# Editing a nanobody against phosphoribosyl-ATP pyrophosphohydrolase

The target was a bacterial phosphoribosyl-ATP pyrophosphohydrolase, and the binder was a 126-residue nanobody. The site was mostly helical, with a stretch rich in glutamate and aspartate beside a patch of aromatic and aliphatic side chains. All structures and effects on binding were computed, not measured.

Target sequence: MKKQINQVKTFHETFEVGIKEGPQFPDEATQQLRNRLLQEELDELKEAVANNDLVEVADALVDIQYLLCGTILEYGMQDKFEALFDEVHRSNMSKLDENGKPVRRADGKVIKSELFSPPALKKILED

Starting nanobody: EVQLVESGGGVVQPGGSLRLSCAASGFTGRLKYMYWYRQAAGIERELIASIRSLNITDYVKSVKGRFTISRDNSENTMYLQMNSLRAEDTGLYYCAKNLFGAIGALFANPEDFLYWGQGTLVTVSS

Computed backbone of the complex, before any changes:
């Protein structure tokens, strides 16, 4: 995502859209606008799927990522996002047992292993 | 190549109804983000209704409950059903299409990036 965040950063700089220097909340109007725009692109994806239109699906998926990258910039998380993502990924994959296999109940459902640890995001944001 | 052509304007008495149409041509895909604006004499254009994907609609307070925006994607046409018309509804009615989709709301002047129709006149008078 680093390339895409940088491309969207160029767009924000060019068109004077907000960028925060470090992790923080933007103003409430920006928070609400960003939430609304992401929802609108999700609705476009749903419509594209309902119409069986793969080109419009691709367009909607790219637009969701474009808006996501812009939202990361508005919250000032661009320099930390790779580390945030890696930590979430590590936590998700820690649901495996000591042999690298999913832990399962008798019914086959994947459950939390003894090796699971939750993501430690606060430290990453504060560095 | 994109054309938006409004029709259905006219003279109507207070309490009457009109149905405006906006025929769109020259673009690919569905009508996604479409708008109705109106302009009374001496006043800036104002947004009055919008429609987007999944036929989700929004209205300004002054028309909510009286006006209904809709679209027919098979005909590439948007409509505005106007009921219970009042003298203050008199003006030029424009349809508009967002060229940039949702991202267009991020620009300082989002209306600069709309494609506009020519307008249709609605006169509400006794």
């Amino acid at each position: 995502m680093k390339k895409q965040i940088n491309q969207v950063k160029t767009f924000h700089e060019t068109f004077e859209v907000g960028i925060k220097e470090g992790p923080q909340f933007p103003d409430e109007a920006t928070q609400q606008l960003r939430n609304r725009l992401l929802q609108e692109e999700l609705d476009e994806l749903k419509e594209a799927v309902a119409n069986n239109d793969l080109v419009e699906v691709a367009d909607a998926l790219v637009d969701i990522q474009y808006l996501l990258c812009g939202t990361i910039l508005e919250y000032g998380m661009q320099d930390k996002f790779e580390a945030l993502f890696d930590e979430v990924h590590r936590s998700n994959m820690s649901k495996l047992d000591e042999n690298g296999k999913p832990v399962r109940r008798a019914d086959g459902k994947v459950i939390k292993s003894e090796l699971f640890s939750p993501p430690a995001l606060k430290k990453i944001l504060e560095d | 190549e994109v054309q938006l052509v409004e029709s259905g304007g006219g003279v109507v008495q207070p309490g009457g109804s009109l149905r405006l149409s906006c025929a769109a041509s020259g673009f690919t895909g569905r009508l996604k983000y479409m708008y109705w604006y109106r302009q009374a004499a001496g006043i800036e254009r104002e947004l009055i209704a919008s429609i987007r994907s999944l036929n989700i609609t929004d209205y300004v307070k002054s028309v909510k409950g009286r006006f209904t925006i809709s679209r027919d994607n098979s005909e590439n046409t948007m409509y505005l059903q106007m009921n219970s018309l009042r003298a203050e509804d008199t003006g030029l009615y424009y349809c508009a299409k967002n060229l940039f989709g949702a991202i267009g709301a991020l620009f300082a002047n989002p209306e600069d990036f709309l494609y506009w129709g020519q307008g249709t006149l609605v006169t509400v008078s006794s």

Numbering runs sequentially along each chain, not by an antibody scheme. In the starting model, the nanobody's CDR1 and CDR2 loops faced the acidic stretch around target Glu40 to Glu47, while CDR3 reached target Phe11, Phe15, Val17 and Leu37. Each step edited the best nanobody so far, called the parent.

## Step 1: Leu54 to Val, Ala105 to Asp, Leu106 to Pro

When these edits were introduced, predicted binding declined. In the parent, CDR2 Leu54 lay against target Asp43, Lys46 and Glu47. In CDR3, Ala105 grazed target Leu33 and Leu37, and Leu106 met target Val17, Arg34 and Leu37. The variant could not be placed reliably, and no single edit could be blamed.

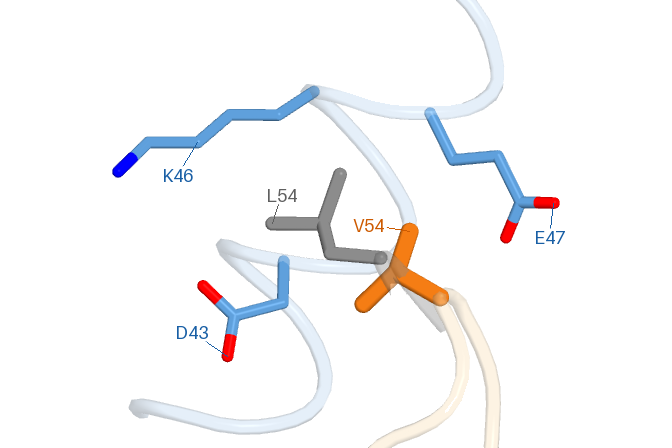
Leu54 to Val, with the old side chain gray, the new one orange, and target Asp43, Lys46 and Glu47 blue. In every panel, a dashed line is a polar contact in that particular model; the text counts only contacts that most of the models share.

## Step 2: Tyr33 to Phe, Arg52 to Gly, Ser53 to Val

In this variant, the modelled association was weaker than in the parent. CDR1 Tyr33 had touched target Glu44. In CDR2, Arg52 had formed a salt bridge with target Asp43, and Ser53 had nestled among target Asp43, Glu44 and Glu47. No clear pose emerged, but losing a positive charge beside these acids may have contributed.

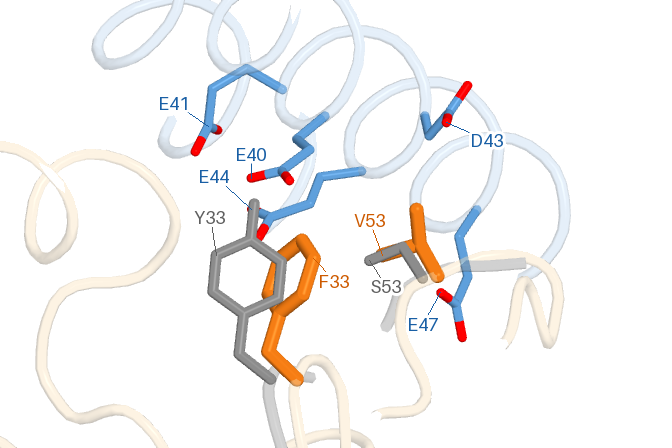
Ser53 to Val and Tyr33 to Phe, with target Glu40, Asp43, Glu44 and Glu47.

## Step 3: Ser53 to Trp, Leu54 to Met, Ala102 to Pro

Once these edits were made, the predicted interaction was undermined. Tryptophan may have crowded the space that serine occupied, and proline may have distorted CDR3 where Ala102 met target Leu37 and Glu41. The placement was too uncertain to tell.

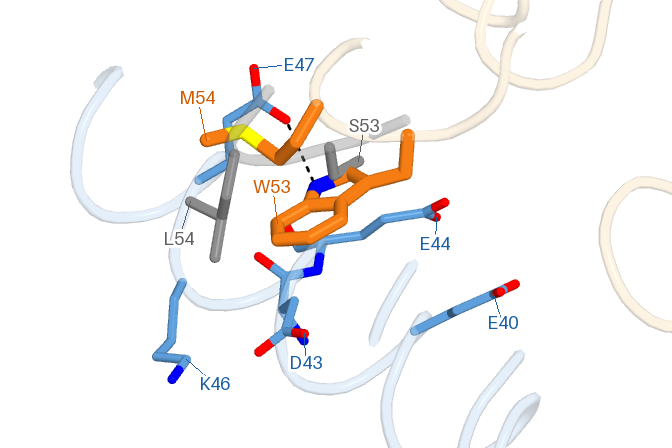
Ser53 to Trp and Leu54 to Met, with target Asp43, Glu44, Lys46 and Glu47.

## Step 4: Tyr33 to Arg

Once Tyr33 became Arg, the nanobody was predicted to grip more tightly than the parent. Tyrosine had rested on target Glu44, whereas arginine formed a salt bridge with target Glu40. That pairing apparently outweighed the nearby positive charge of target Arg36. Binder Ala102 also gained contact with target Glu40, and binder Leu106 with target Leu33. The edit was carried forward.

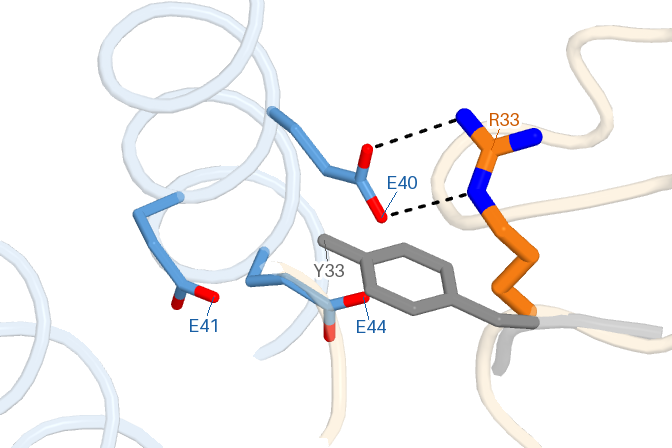
Tyr33 to Arg, with target Glu40, Glu41 and Glu44.

## Step 5: Arg30 to Leu, Ser53 to Ala, Leu99 to Ile

When these edits entered the parent, computed binding improved. CDR1 position 30 gave up a salt bridge with target Glu47 and contact with Asn51, instead laying leucine against target Glu47 and Glu56. Ala53 kept serine's neighbours, suggesting that the hydroxyl was dispensable. CDR3 position 99 made no lasting contact before or after. The contacts did not readily explain the gain, and all three edits were kept.

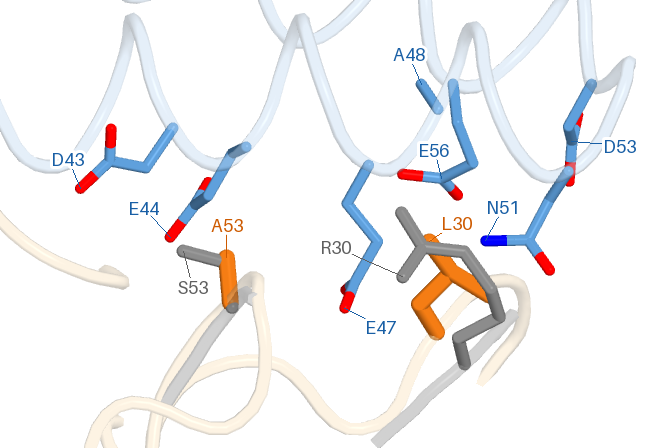
Ser53 to Ala and Arg30 to Leu, with target Asp43, Glu44, Glu47, Asn51 and Glu56.

## Step 6: Leu54 to Asn, Ala102 to Val, Leu106 to Trp

In this variant, predicted binding was far weaker than in the parent. Position 54 became polar, while bulk was added where Ala102 had met target Glu40 and Leu106 had lain by target Leu33 and Leu37. Either change could have spoiled the fit, but no dependable pose showed how.

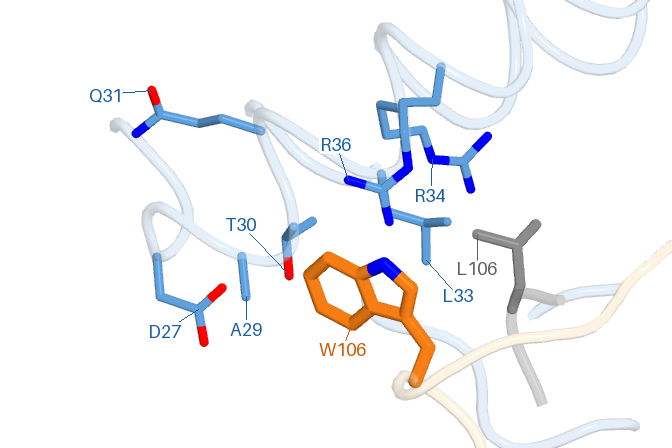
Leu106 to Trp, laid onto the parent's pose, with target Leu33, Arg34 and Arg36.

## Step 7: Leu54 to Tyr, Ile103 to Asp, Phe107 to Ile

Once these edits were made, the modelled interaction was severely undermined. In CDR3, Ile103 had sat against target Phe11 and Tyr66, and Phe107 against target Phe11, Phe15 and Val17. The new geometry was unresolved, though burying aspartate among aromatic rings would probably be costly.

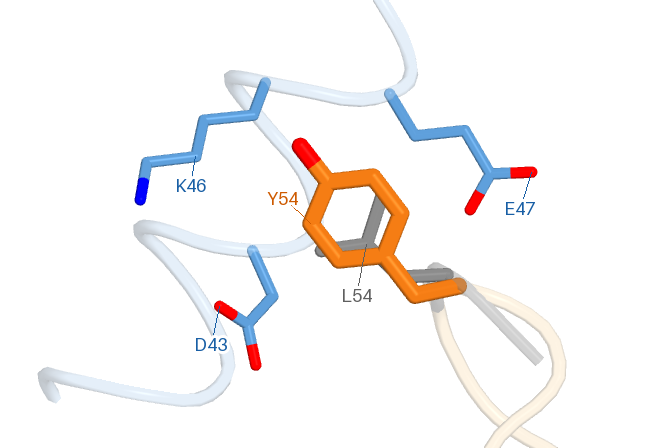
Leu54 to Tyr, with target Asp43, Lys46 and Glu47.

## Step 8: Ala53 to Asn, Leu54 to Arg, Phe107 to Leu

With these edits, the nanobody was expected to grip far more loosely than the parent. Larger, polar residues replaced the CDR2 pair lying on target Asp43 and Glu47, and position 107 lost its ring. No settled pose resulted; any benefit from the added positive charge was apparently outweighed.

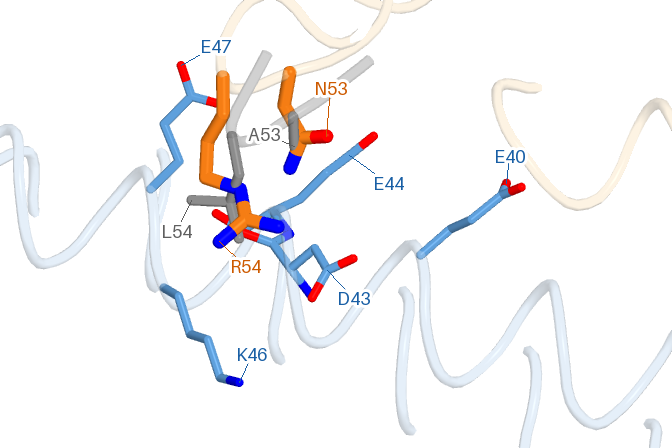
Ala53 to Asn and Leu54 to Arg, with target Asp43, Glu44, Lys46 and Glu47.

## Step 9: Leu30 to Arg, Leu54 to Tyr, Ile103 to Val

When these edits were introduced, predicted binding fell steeply. Position 30 regained its original arginine, tyrosine enlarged position 54, and valine shortened the side chain facing target Phe11 and Tyr66. Poorer packing was plausible, but no trustworthy pose confirmed it.

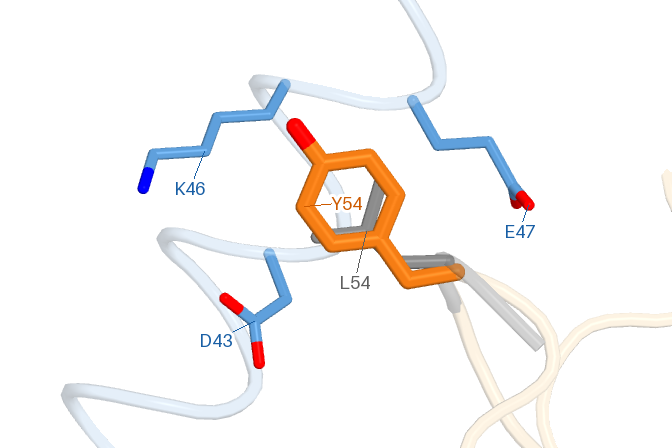
Leu54 to Tyr, with target Asp43, Lys46 and Glu47.

## Step 10: Arg33 to Trp, Ile56 to His, Leu106 to Met

In this variant, the computed association was much weaker than in the parent. Tryptophan could not replace Arg33's salt bridge with target Glu40, a likely cost. CDR2 Ile56 had only brushed target Asp43, and methionine kept position 106 nonpolar. The variant's own contacts remained uncertain.

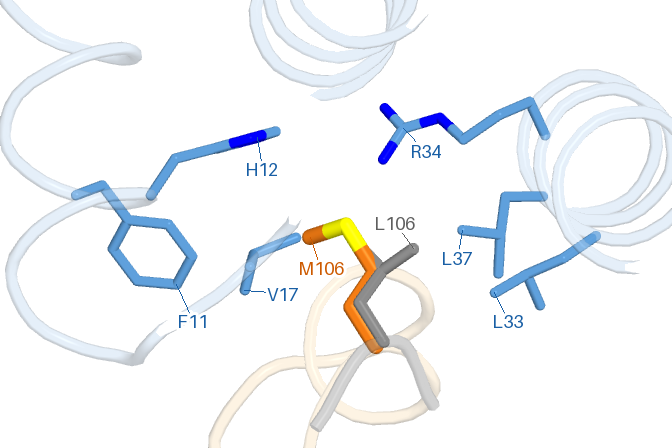
Leu106 to Met, with target Val17, Leu33, Arg34 and Leu37.

## Step 11: Leu54 to Asp

Once Leu54 became Asp, the predicted interaction was badly undermined. Leucine had lain across target Asp43, Lys46 and Glu47, with a backbone hydrogen bond to Glu47, whereas the variant had no reliable placement. Even charged side chains offer nonpolar methylene groups for packing. Aspartate probably covered these poorly and was repelled by the neighbouring acids.

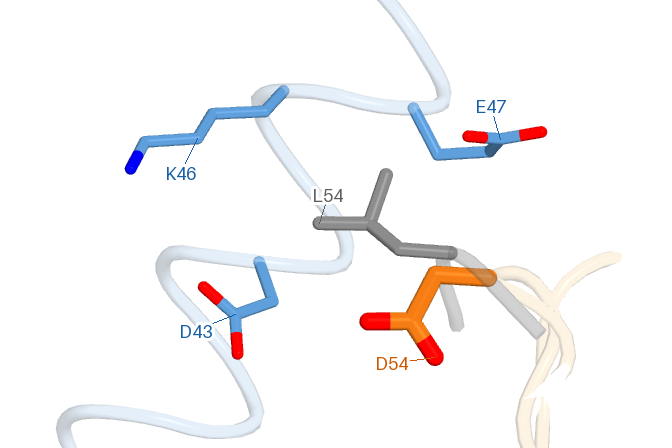
Leu54 to Asp, with target Asp43, Lys46 and Glu47.

## Step 12: Arg52 to Ala

Once Arg52 became Ala, the modelled grip was looser than the parent's. Alanine lost both the salt bridge with target Asp43 and the packing against target Glu40. CDR1 contacts rearranged, with binder Lys32 trading target Glu56 for Glu41, but this apparently did not compensate.

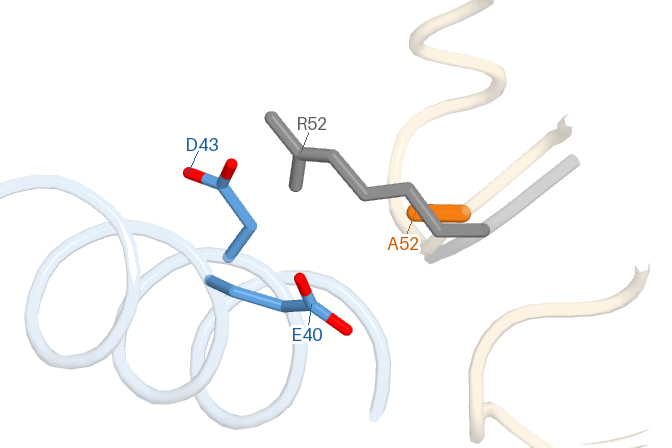
Arg52 to Ala, with target Glu40 and Asp43.

## Step 13: Arg52 to Lys

When Arg52 was changed to Lys, predicted binding declined. Lysine still lay on target Glu40 but paired with it instead of Asp43, and contacts shifted in CDR1 and CDR3. Charge alone seemed insufficient: arginine's longer reach and forked tip may have suited target Asp43 better.

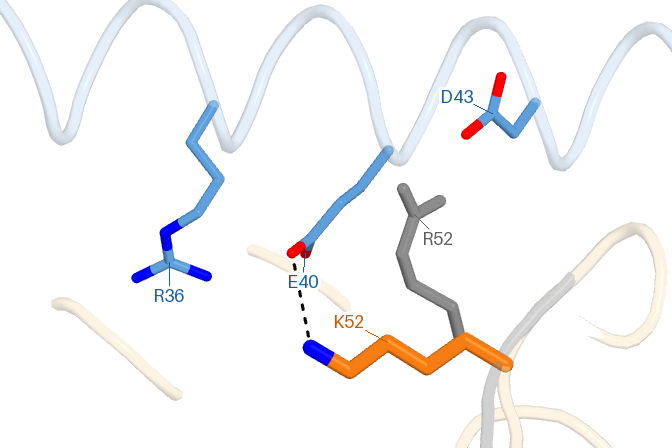
Arg52 to Lys, with target Arg36, Glu40 and Asp43.

## Step 14: Ala105 to Arg, Leu106 to Gly, Phe113 to Tyr

In this CDR3 variant, predicted binding was stronger than in the parent. Where alanine had made only glancing contact, Arg105 lay along target Leu37 and formed a salt bridge with target Glu40. Gly106 surrendered most of leucine's packing, while Tyr113 settled against target Phe15, which phenylalanine had merely skimmed. Binder Leu31 also gained contact with target Glu47 and Glu56. The gains plausibly outweighed the losses, though no edit was tested alone. All three were carried forward.

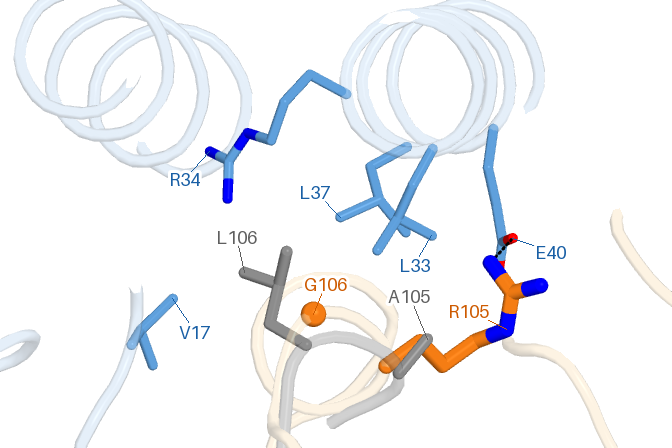
Leu106 to Gly and Ala105 to Arg, with target Val17, Leu33, Leu37 and Glu40.

## Step 15: Ala102 to Tyr, Gly106 to Phe, Phe107 to Ile

Once these edits were made, the computed interaction was greatly weakened. The pose shifted: Phe106 reached target Phe11, Asp63, Tyr66 and Leu67, position 102 left target Glu40 and Glu41, and position 107 lost target Phe15. Binder Leu31 also came away from target Glu47 and Glu56. The added rings may have displaced a better arrangement.

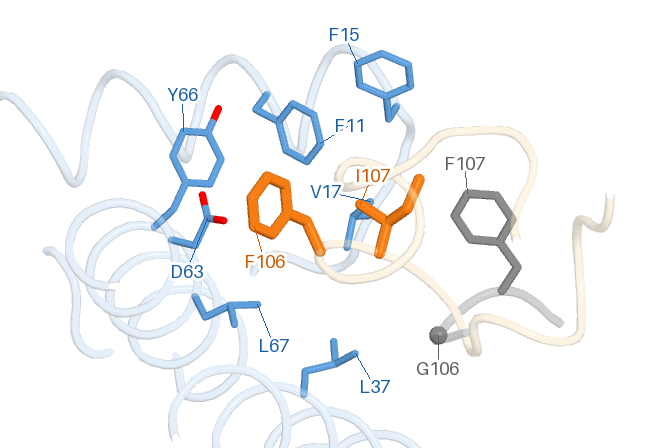
Gly106 to Phe and Phe107 to Ile, with the parent laid onto the new pose beside target Phe11, Phe15, Val17 and Tyr66.

## Step 16: Arg33 to Tyr, Leu54 to Val, Tyr113 to Phe

With these edits, the nanobody was predicted to hold far more loosely than the parent. They removed Arg33's charge opposite target Glu40, shortened position 54, and took the hydroxyl from the ring beside target Phe15. No convincing pose remained, and their effects could not be separated.

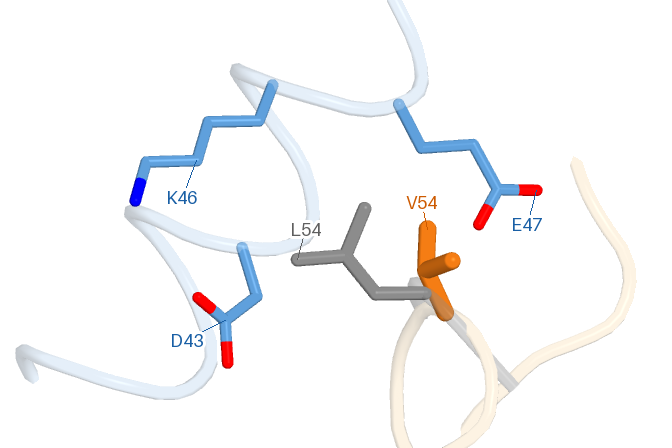
Leu54 to Val, laid onto the parent's pose, with target Asp43, Lys46 and Glu47.

## Step 17: Phe100 to Met

When Phe100 was changed to Met, predicted binding dropped sharply. Both CDR3 side chains touched target Phe11 and Phe15, so the contacts explained little. A rigid ring may have fitted these aromatics better than a flexible chain. Binder Arg105 also came near target Arg36, possibly adding repulsion.

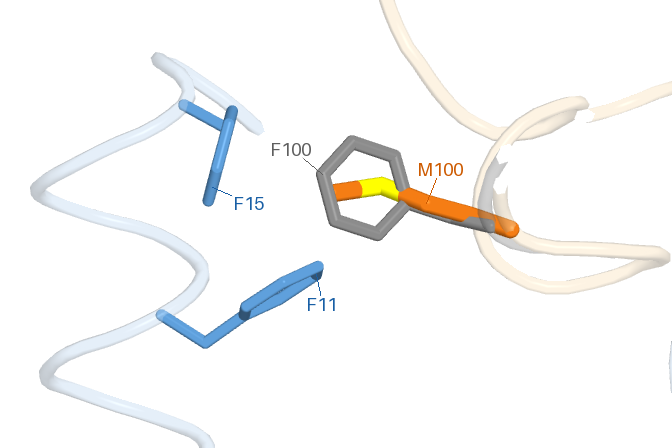
Phe100 to Met, with target Phe11 and Phe15.

## Step 18: Tyr113 to Val

In the Tyr113 to Val variant, modelled binding was far weaker than in the parent. Valine no longer held contact with target Phe15. Binder Ala102 also lost target Glu40 and Glu41, and binder Ile103 lost target Leu67, suggesting that the ring had helped position CDR3.

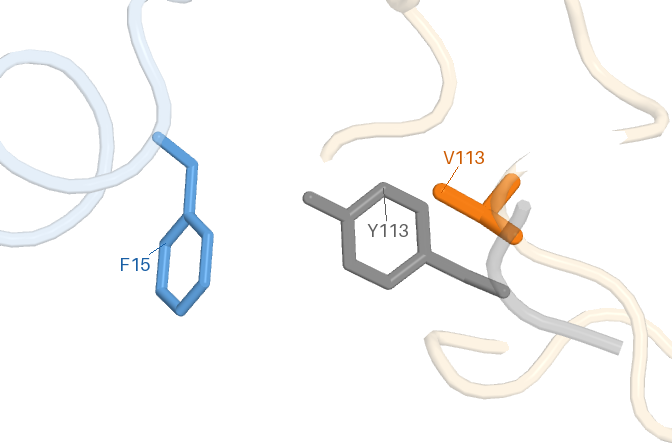
Tyr113 to Val, with target Phe15.

## The resulting nanobody

The best design came from step 14. It carried Arg30 to Leu, Tyr33 to Arg, Ser53 to Ala, Leu99 to Ile, Ala105 to Arg, Leu106 to Gly and Phe113 to Tyr. Its predicted binding was far better than the starting nanobody's, with moderate confidence in the modelled interface.

Final sequence: EVQLVESGGGVVQPGGSLRLSCAASGFTGLLKRMYWYRQAAGIERELIASIRALNITDYVKSVKGRFTISRDNSENTMYLQMNSLRAEDTGLYYCAKNIFGAIGRGFANPEDYLYWGQGTLVTVSS

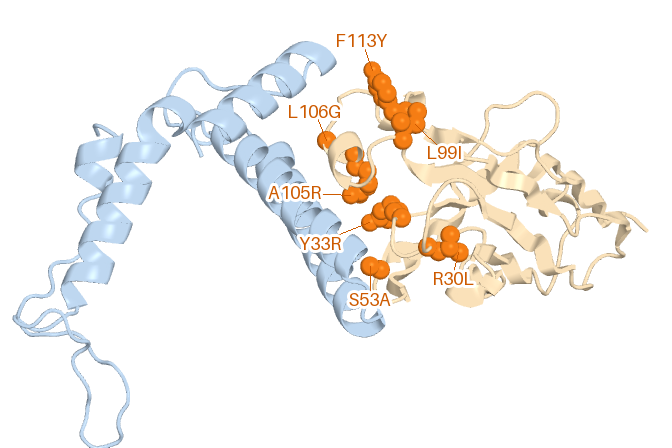
The final complex, with the target pale blue, the nanobody pale orange, and side chains differing from the start as orange spheres.

## What this target wants from a binder

Along the acidic stretch, the predictions favored well-placed positive charges: binder Arg33 and Arg105 opposite target Glu40, and binder Arg52 opposite target Asp43, where lysine fell short. Binder Lys32 and Arg71 also formed salt bridges but were never varied. Beside these charges, the favored design had a small Ala53 and a nonpolar Leu54. Every variant that replaced Leu54 fared worse, though only aspartate was tested alone.

On the patch around target Phe11, Phe15 and Tyr66, the predictions favored aromatic binder residues at 100 and 113, accompanied by Ile103 and Phe107, which were varied only in combinations. They disfavored replacing the rings at 100 and 113 with methionine and valine, respectively, and placing an acid at 54. More tentatively, they argued against added bulk at 53 or 102 and large rings at 106.